The target is a lumazine-binding protein from Bacteroidota, or possibly one domain of it.

Target sequence: MKLAKTTLFSSLLFIFSLTTSCNVSNSKENTFEEKTYNQEDYDNVRGAILDYVEALYLVDSTRIIKSVDPKLRKVGYYFNPEKKEYIDNLEMTHQQLVRLAARWNSDFDQADENSPKEIEIFDVNSKTASAKLTAAWGIDLFHLAKVDDTWKIVNVIWQSQPELE

Its binding site combines helix residues (Q95, Q96, R99, L100, R103, W104), strand residues (Y78, N80, I87, L90, E91, M92, W158) and loop residues (P81, E82, S106, D107, D109, Q110). The binder is a 76-residue minibinder.

Starting sequence: SEESRKLVESIFDHLEEKKEALESGDREVNSSLLVQFIFQQKDRFSRVEDPSEEDRERAEELIEEVREAFDELQAQ

This is the structural model for those sequences.
């Protein structure tokens, strides 16, 4: 088998990735939405969420400081695998999240380059946004705000996702 | 295996570090962070292949020592 097919596949995959971007546009075309996304705002919202998840994956607390508002409200729901039920209302402040990012993956055994980092942006307005992250720990739902021309995460509700039999 | 041994030792180091921080008065840890920390270490331990009974007992002991250190700090 020739590697030339693989190279052409890589080129087709790049084209497919552009087509996937068009599919996002197609989703917008399938609704009677009057809003248009500001592309710079969309990219910056996505960038803030990338900073959030990569802060934990790559053990870089400065990316939490950059992407998360100091008045963060974060509450989570963690599945207790021993009791097979959720522990509710686990709260975390901005400072506690900064500390978590420094330790959570410090041994590089919680996440790697193959771990999920799926971002779905639901809405982007001039001052507010909402999005979903699927990550190694589960699902994060975000509210973001544009503060001093910088997009910051202001609310997180998250849950772990158990593997149930 | 060497990989399993390194994982066990890392788990013990994280638990001992947390215990020492709590014993020294680190009040940035709340009950929510402690719960998440403990379950993270339990999950890591569940990935150890064929852990010895000694290692299992030591992990459980360290987890309880962390909980006790937290309770003592909260009582101050």
């Amino acid at each position: 088998m020739k590697l030339a097919k693989t190279t052409l596949f890589s080129s087709l995959l790049f084209i497919f990735s552009l087509t996937t971007s068009c599919n996002v546009s197609n989703s917008k075309e399938n609704t009677f939405e009057e809003k248009t996304y500001n592309q710079e705002d969309y990219d910056n919202v996505r960038g803030a969420i990338l900073d959030y998840v990569e802060a934990l994956y790559l053990v870089d607390s400065t990316r939490i400081i950059k992407s998360v508002d100091p008045k963060l409200r974060k509450v989570g729901y963690y599945f207790n695998p021993e009791k097979k039920e959720y522990i509710d209302n686990l709260e975390m402040t901005h400072q506690q999240l900064v500390r978590l990012a420094a330790r959570w993956n410090s041994d590089f055994d919680q996440a790697d380059e193959n771990s999920p980092k799926e971002i779905e942006i639901f809405d982007v307005n001039s001052k507010t946004a909402s999005a979903k992250l699927t990550a190694a720990w589960g699902i994060d739902l975000f509210h973001l705000a544009k503060v001093d021309d910088t997009w910051k995460i202001v609310n997180v509700i998250w849950q772990s996702q158990p593997e149930l039999e | 295996s060497e990989e399993s041994r390194k994982l066990v030792e890392s788990i013990f180091d994280h638990l001992e570090e947390k215990k020492e921080a709590l014993e020294s008065g680190d009040r940035e840890v709340n009950s929510s962070l402690l719960v998440q920390f403990i379950f993270q270490q339990k999950d890591r331990f569940s990935r150890v292949e064929d852990p010895s009974e000694e290692d299992r007992e030591r992990a459980e002991e360290l987890i309880e020592e962390v909980r006790e250190a937290f309770d003592e700090l909260q009582a101050q």

All structures here are computed, and each mutation's effect is inferred from those predictions rather than measured. Every round alters the parent sequence, meaning the best design so far. Mutations are always in the binder, and target residues are identified as such.

Round 1 makes D26E/R47T. The binder's loop residue D26 forms a salt bridge with target R99, while its R47, in helix 2, engages both the charge and the backbone of target D109. As a result of the pair, predicted affinity decreases sharply, and the binder can no longer be placed reliably. Glutamate keeps the charge but lengthens the reach, whereas threonine gives up both, and either could be responsible.

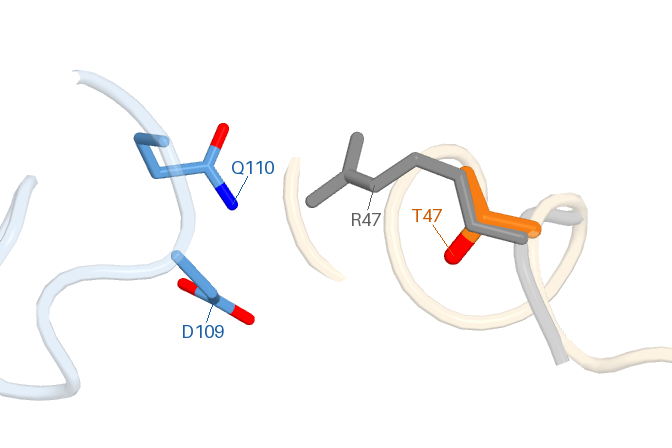
R47T, overlaid on the parent's pose near target D109 and Q110, with the old side chain gray, the new one orange and target residues blue. In every panel, a dashed line is a polar contact in that particular model; only those that persist from model to model count as bonds in the text.

Round 2 tries E17F/K42H. Binder E17, in helix 1, pairs with target R103, and binder K42, in helix 2, with target E82. The modelled interface after these mutations is plausibly far less stable. No dependable bound arrangement emerges, perhaps because phenylalanine and a mostly neutral histidine cannot replace the salt bridges, though their effects cannot be separated.

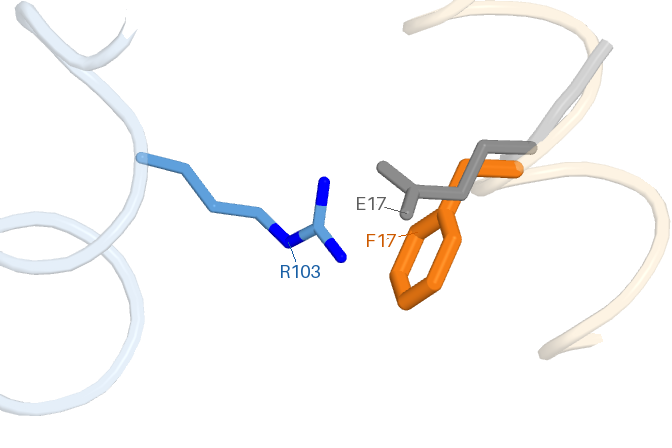
E17F beside target R103.

Round 3 introduces E28A/R44P. Binder E28 lies against target R99 and hydrogen-bonds through its backbone to target Q96; binder R44 bridges to target D107 and D109 and touches Q110. Judged against the parent sequence, the pair confers greatly diminished predicted binding. The binder's position becomes uncertain. Proline removes a charge and may distort helix 2, but the alanine could also contribute.

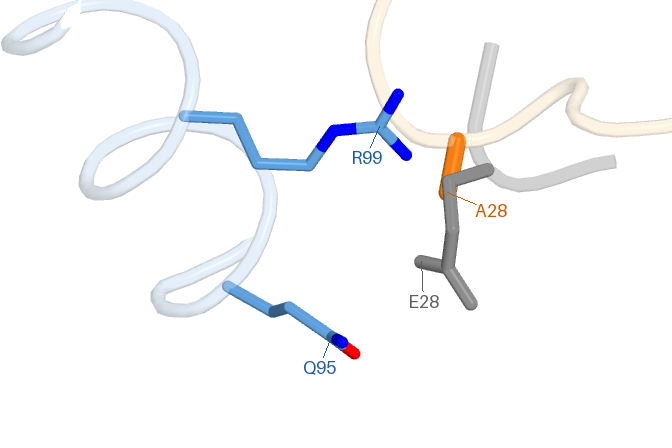
E28A, overlaid on the parent's pose near target Q95 and R99.

Round 4 makes F39Y in helix 2, where the phenylalanine rests among target Y78, N80, P81 and I87. The change seems to do nothing to predicted binding, so the parent sequence stays. Tyrosine adds a hydrogen bond to target N80 and loses contact with P81. The ring probably does most of the work in either form.

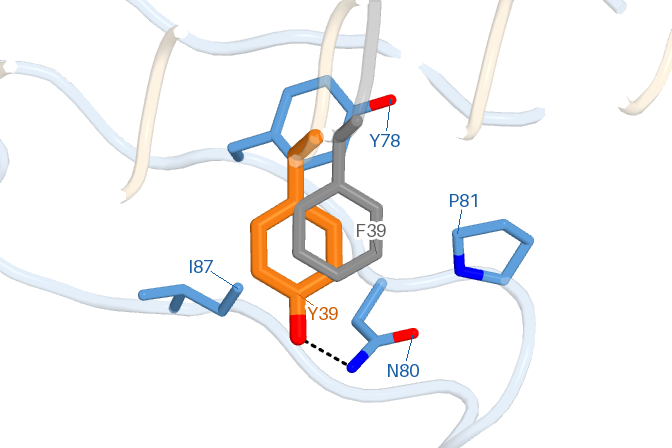
F39Y among target Y78, N80, P81 and I87.

Round 5 tests V35K, at a helix 2 valine that only grazes target I87 and L90. As a result, computed affinity decreases. Lysine finds no lasting partner, and its charge is probably a poor match for these hydrophobic strand residues.

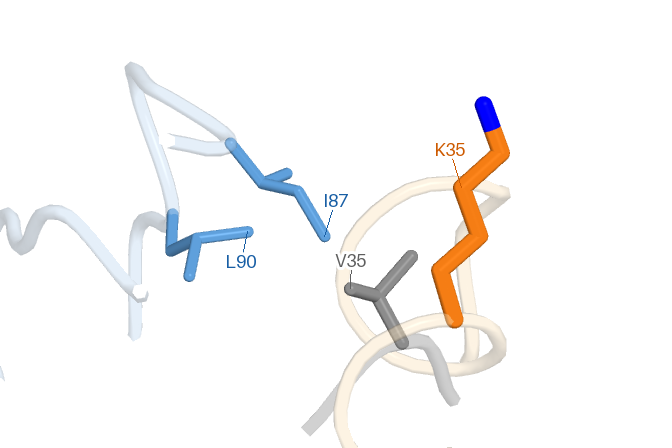
V35K near target I87 and L90.

Round 6 makes V29I, at a loop valine that just brushes target R99. The modelled interface after V29I is plausibly more stable, and the mutation joins the parent sequence. Isoleucine makes no consistent target contact here, and binder E28 stops leaning on target R99, so the contacts do not explain the gain.

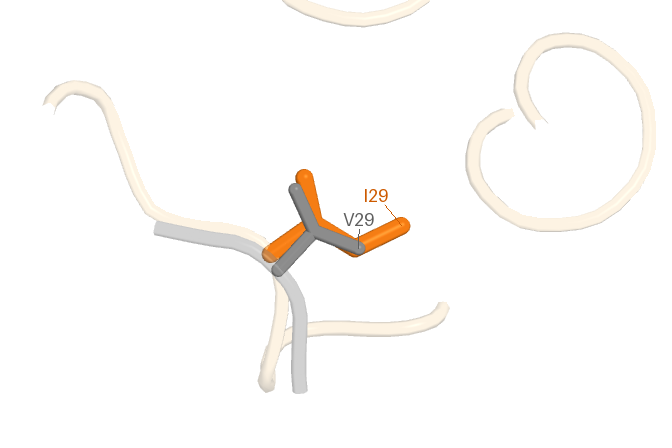
V29I, with no target residue close enough to draw.

Round 7 combines E28D/F39Y. Binder E28 now touches target Q95 and keeps its backbone bond to Q96, while binder F39 sits as before. Judged against the parent sequence, the pair confers diminished predicted binding. Aspartate retains the backbone bond and gains a salt bridge to target R99; tyrosine bonds to target N80 but leaves I87. Binder V35 and Q36 also lose contacts with the target's strands. Since F39Y alone was neutral, suspicion falls on the shorter aspartate, although that test used a different parent.

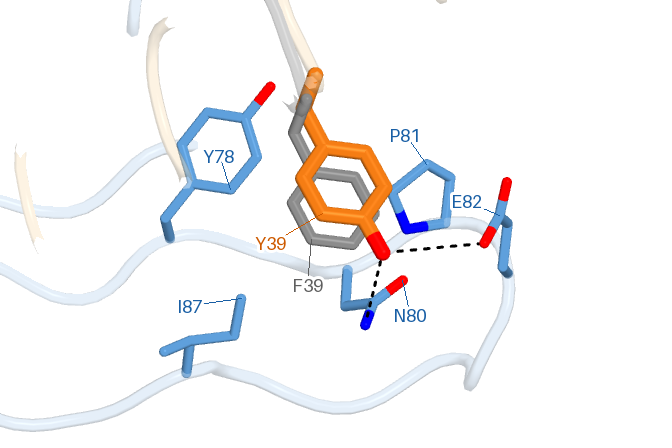
F39Y among target Y78, N80, P81, E82 and I87.

Round 8 tries E28Y/R44T, replacing the glutamate beside target Q95 and Q96 and the arginine paired with target D107 and D109. The change seems to hurt predicted binding badly, leaving no trustworthy placement. Threonine cannot supply the salt bridges, and tyrosine may fit the loop poorly; the blame cannot be divided.

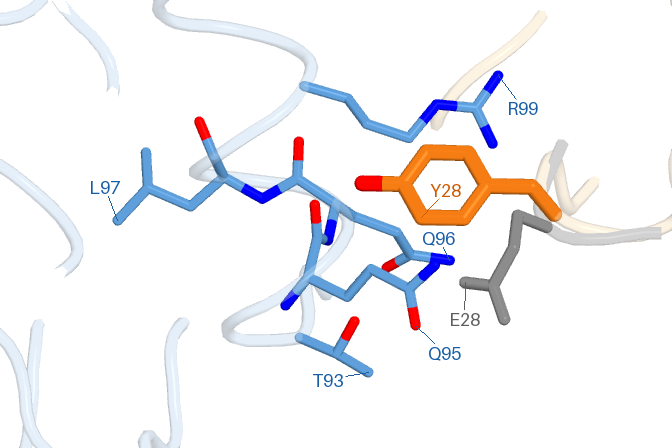
E28Y, overlaid on the parent's pose near target T93, Q95, Q96, L97 and R99.

Round 9 makes R67E/F70Y in helix 3, where neither residue keeps contact with the target. As a result, predicted affinity increases, and both mutations are carried forward. The new side chains also stay off the target. Elsewhere, binder N30 gains a hydrogen bond to the backbone of target E91 and binder R44 settles against target D107, while some other packing is lost. Any benefit is presumably indirect and cannot be assigned to either mutation.

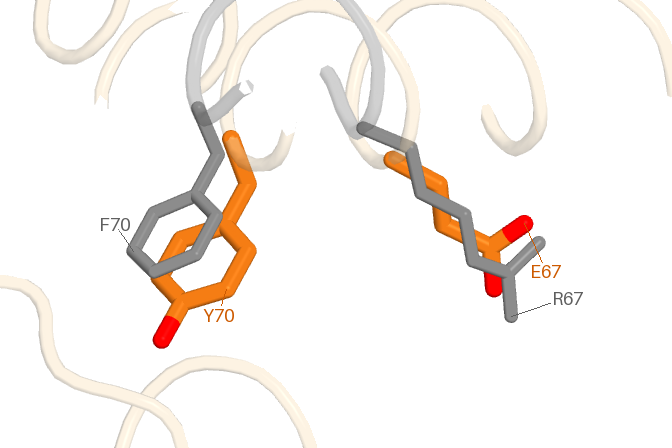
R67E/F70Y, with no target residue close enough to draw.

Round 10 tests R44Y alone, at the arginine that bridges to target D107 and D109. The modelled interface afterward is plausibly far less stable, with no convincing docked arrangement. This isolates position 44 and suggests that the target's acidic loop needs a long, positively charged partner, which an aromatic ring cannot imitate.

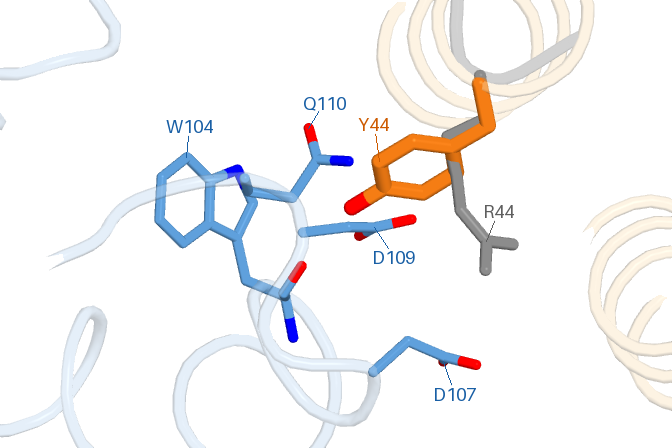
R44Y, overlaid on the parent's pose near target W104, D107, D109 and Q110.

Round 11 introduces S32L/R44H. Alongside that same arginine, it replaces a helix 2 serine that touches target L90 and hydrogen-bonds to the backbone of target E91. Judged against the parent sequence, the pair confers much weaker predicted binding. Again the binder has no reliable position. Losing the arginine may be enough, so this says little about leucine.

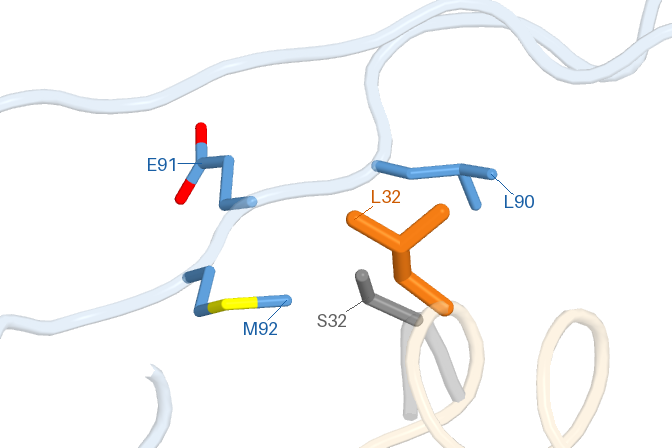
S32L, overlaid on the parent's pose near target L90, E91 and M92.

Round 12 makes L7R in helix 1, where leucine scarcely reaches target D109. The change seems to hurt predicted binding. Arginine forms a salt bridge with that aspartate, but binder N30, Q36 and Q40 lose contacts with target E91, W158 and Q110, respectively. The new charge pair may cost more across the interface than it earns locally.

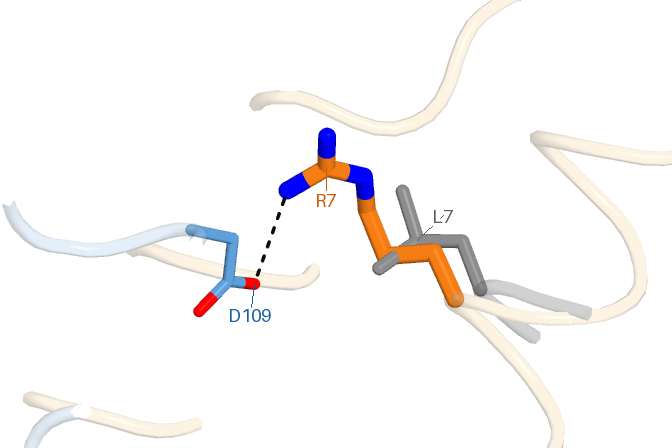
L7R beside target D109.

Round 13 tries N30R, at the loop asparagine bonded to the backbone of target E91. As a result, expected affinity falls steeply. Arginine merely skims target Q96, and binder S32 and Q40 lose their bonds to the target backbone too. A compact polar residue probably allows a close approach that a long one disturbs.

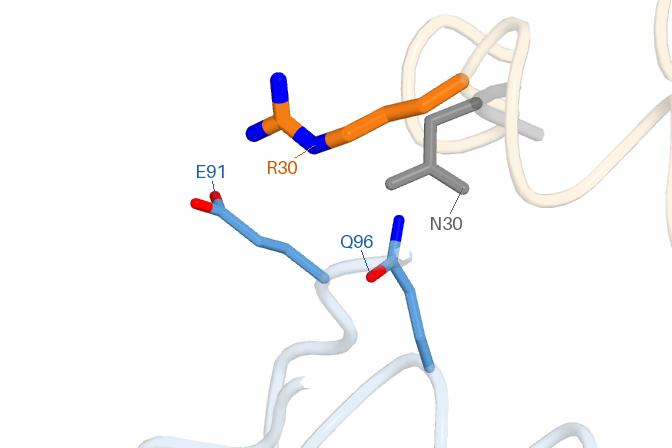
N30R near target E91 and Q96.

Round 14 makes H14R in helix 1, where histidine hydrogen-bonds to target R103 and D107. The modelled interface is plausibly as stable as before, and histidine stays. Arginine forms a salt bridge with target D107 and bonds to the backbone of target R103, but also approaches the latter's positive charge. Attraction and repulsion may roughly cancel.

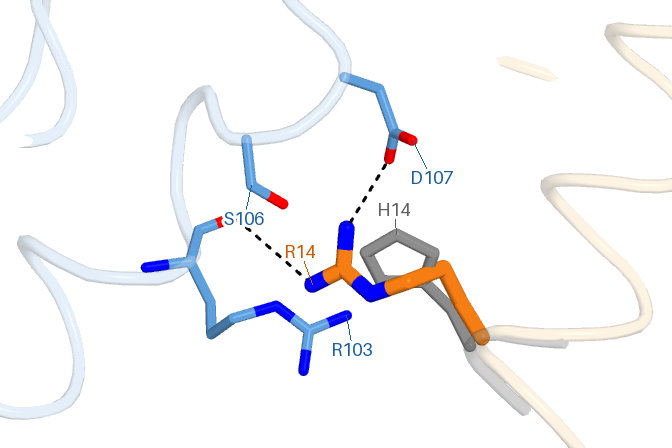
H14R near target R103, S106 and D107.

Round 15 tests D26W, at the loop aspartate paired with target R99. Judged against the parent sequence, it confers severely diminished predicted binding. Tryptophan lies against the arginine, but packing apparently cannot replace the salt bridge. Glutamate here also accompanied a large loss in round 1, so length might matter too, though that test included another mutation.

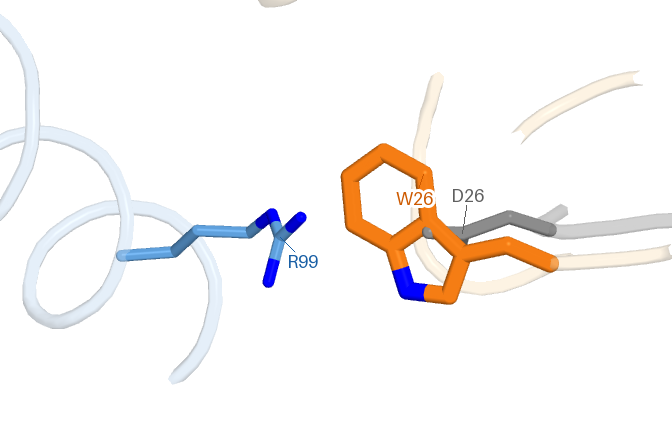
D26W beside target R99.

Round 16 makes Q36I in helix 2, where glutamine rests against target W158. The change seems to help predicted binding greatly, and it enters the parent sequence. Isoleucine keeps that contact and adds target L100, while binder L33 regains target M92. A branched hydrocarbon probably suits this hydrophobic patch better than an amide, which is costly to bury. The gain comes even though binder H14 and E17 lose polar contacts with target R103, and binder S32 its bond to target E91.

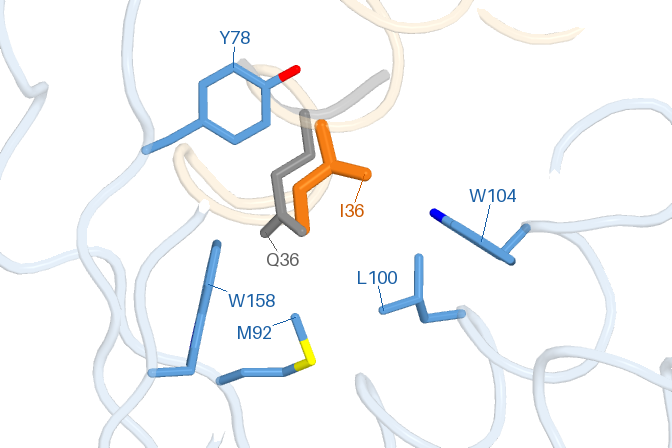
Q36I among target Y78, M92, L100, W104 and W158.

Round 17 tries K18M, at a helix 1 lysine now near the like charges of target R99 and R103. With this mutation, predicted affinity holds, and the parent sequence is unchanged. Methionine makes no persistent target contact. The repulsion it removes may be mild, since a flexible lysine can be screened by water.

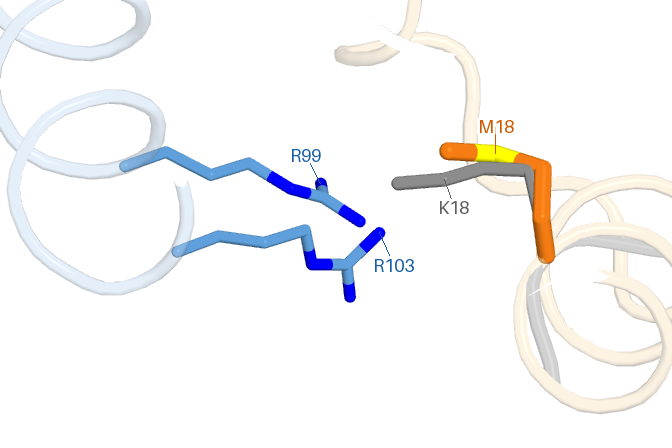
K18M near target R99 and R103.

Round 18 makes S32W, at the serine that still touches target L90. The modelled interface after S32W is plausibly far less stable. Tryptophan touches the same leucine, but binder E28 loses its polar links to target Q95 and R99, and binder I29 loses a contact it had acquired with target R99. The bulky ring may wedge the neighboring binder loop away.

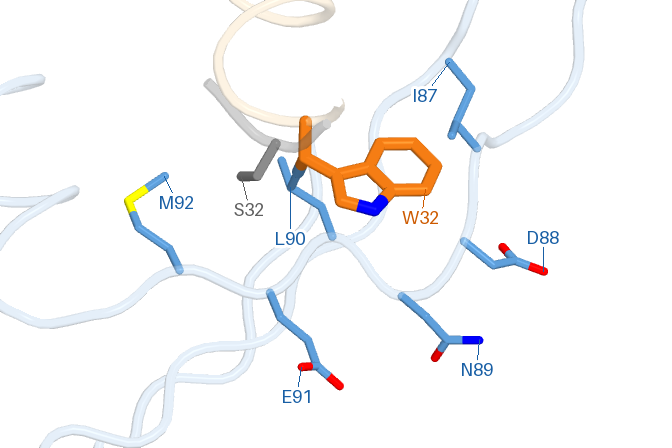
S32W near target I87, D88, N89, L90, E91 and M92.

The best design overall is that of round 16, carrying V29I/Q36I/R67E/F70Y. It is predicted to bind far better than the start, and its interface is modelled with confidence.

Final sequence: SEESRKLVESIFDHLEEKKEALESGDREINSSLLVIFIFQQKDRFSRVEDPSEEDRERAEELIEEVEEAYDELQAQ

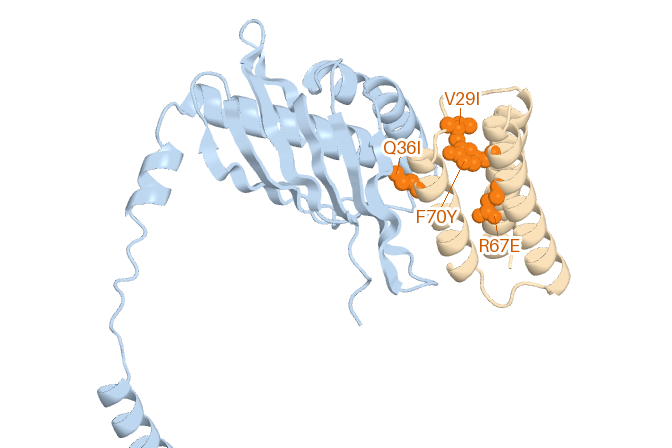
The final complex, with the target pale blue, the binder pale orange and the side chains of V29I/Q36I/R67E/F70Y as orange spheres.

For this target, the predictions favor a hydrophobic center flanked by matched charges. Binder I36 meets target L100 and W158, supported by binder L33 and V35 on nearby nonpolar surface and by a ring at position 39, where phenylalanine suffices. Around these, they favor binder R44 against target D107 and D109, and binder D26 and E28 by target R99. Binder K42 pairs with target E82, though it is never tested alone. Compact polar residues suit binder positions 30 and 32, beside target L90 and E91. Binder I29 and the E67/Y70 pair are also favored, for less clear reasons.

The predictions argue against replacing binder R44 or D26, adding bulk at positions 30 or 32, or putting lysine at 35. They also caution against valuing a new salt bridge or hydrogen bond without checking what the rest of the interface gives up.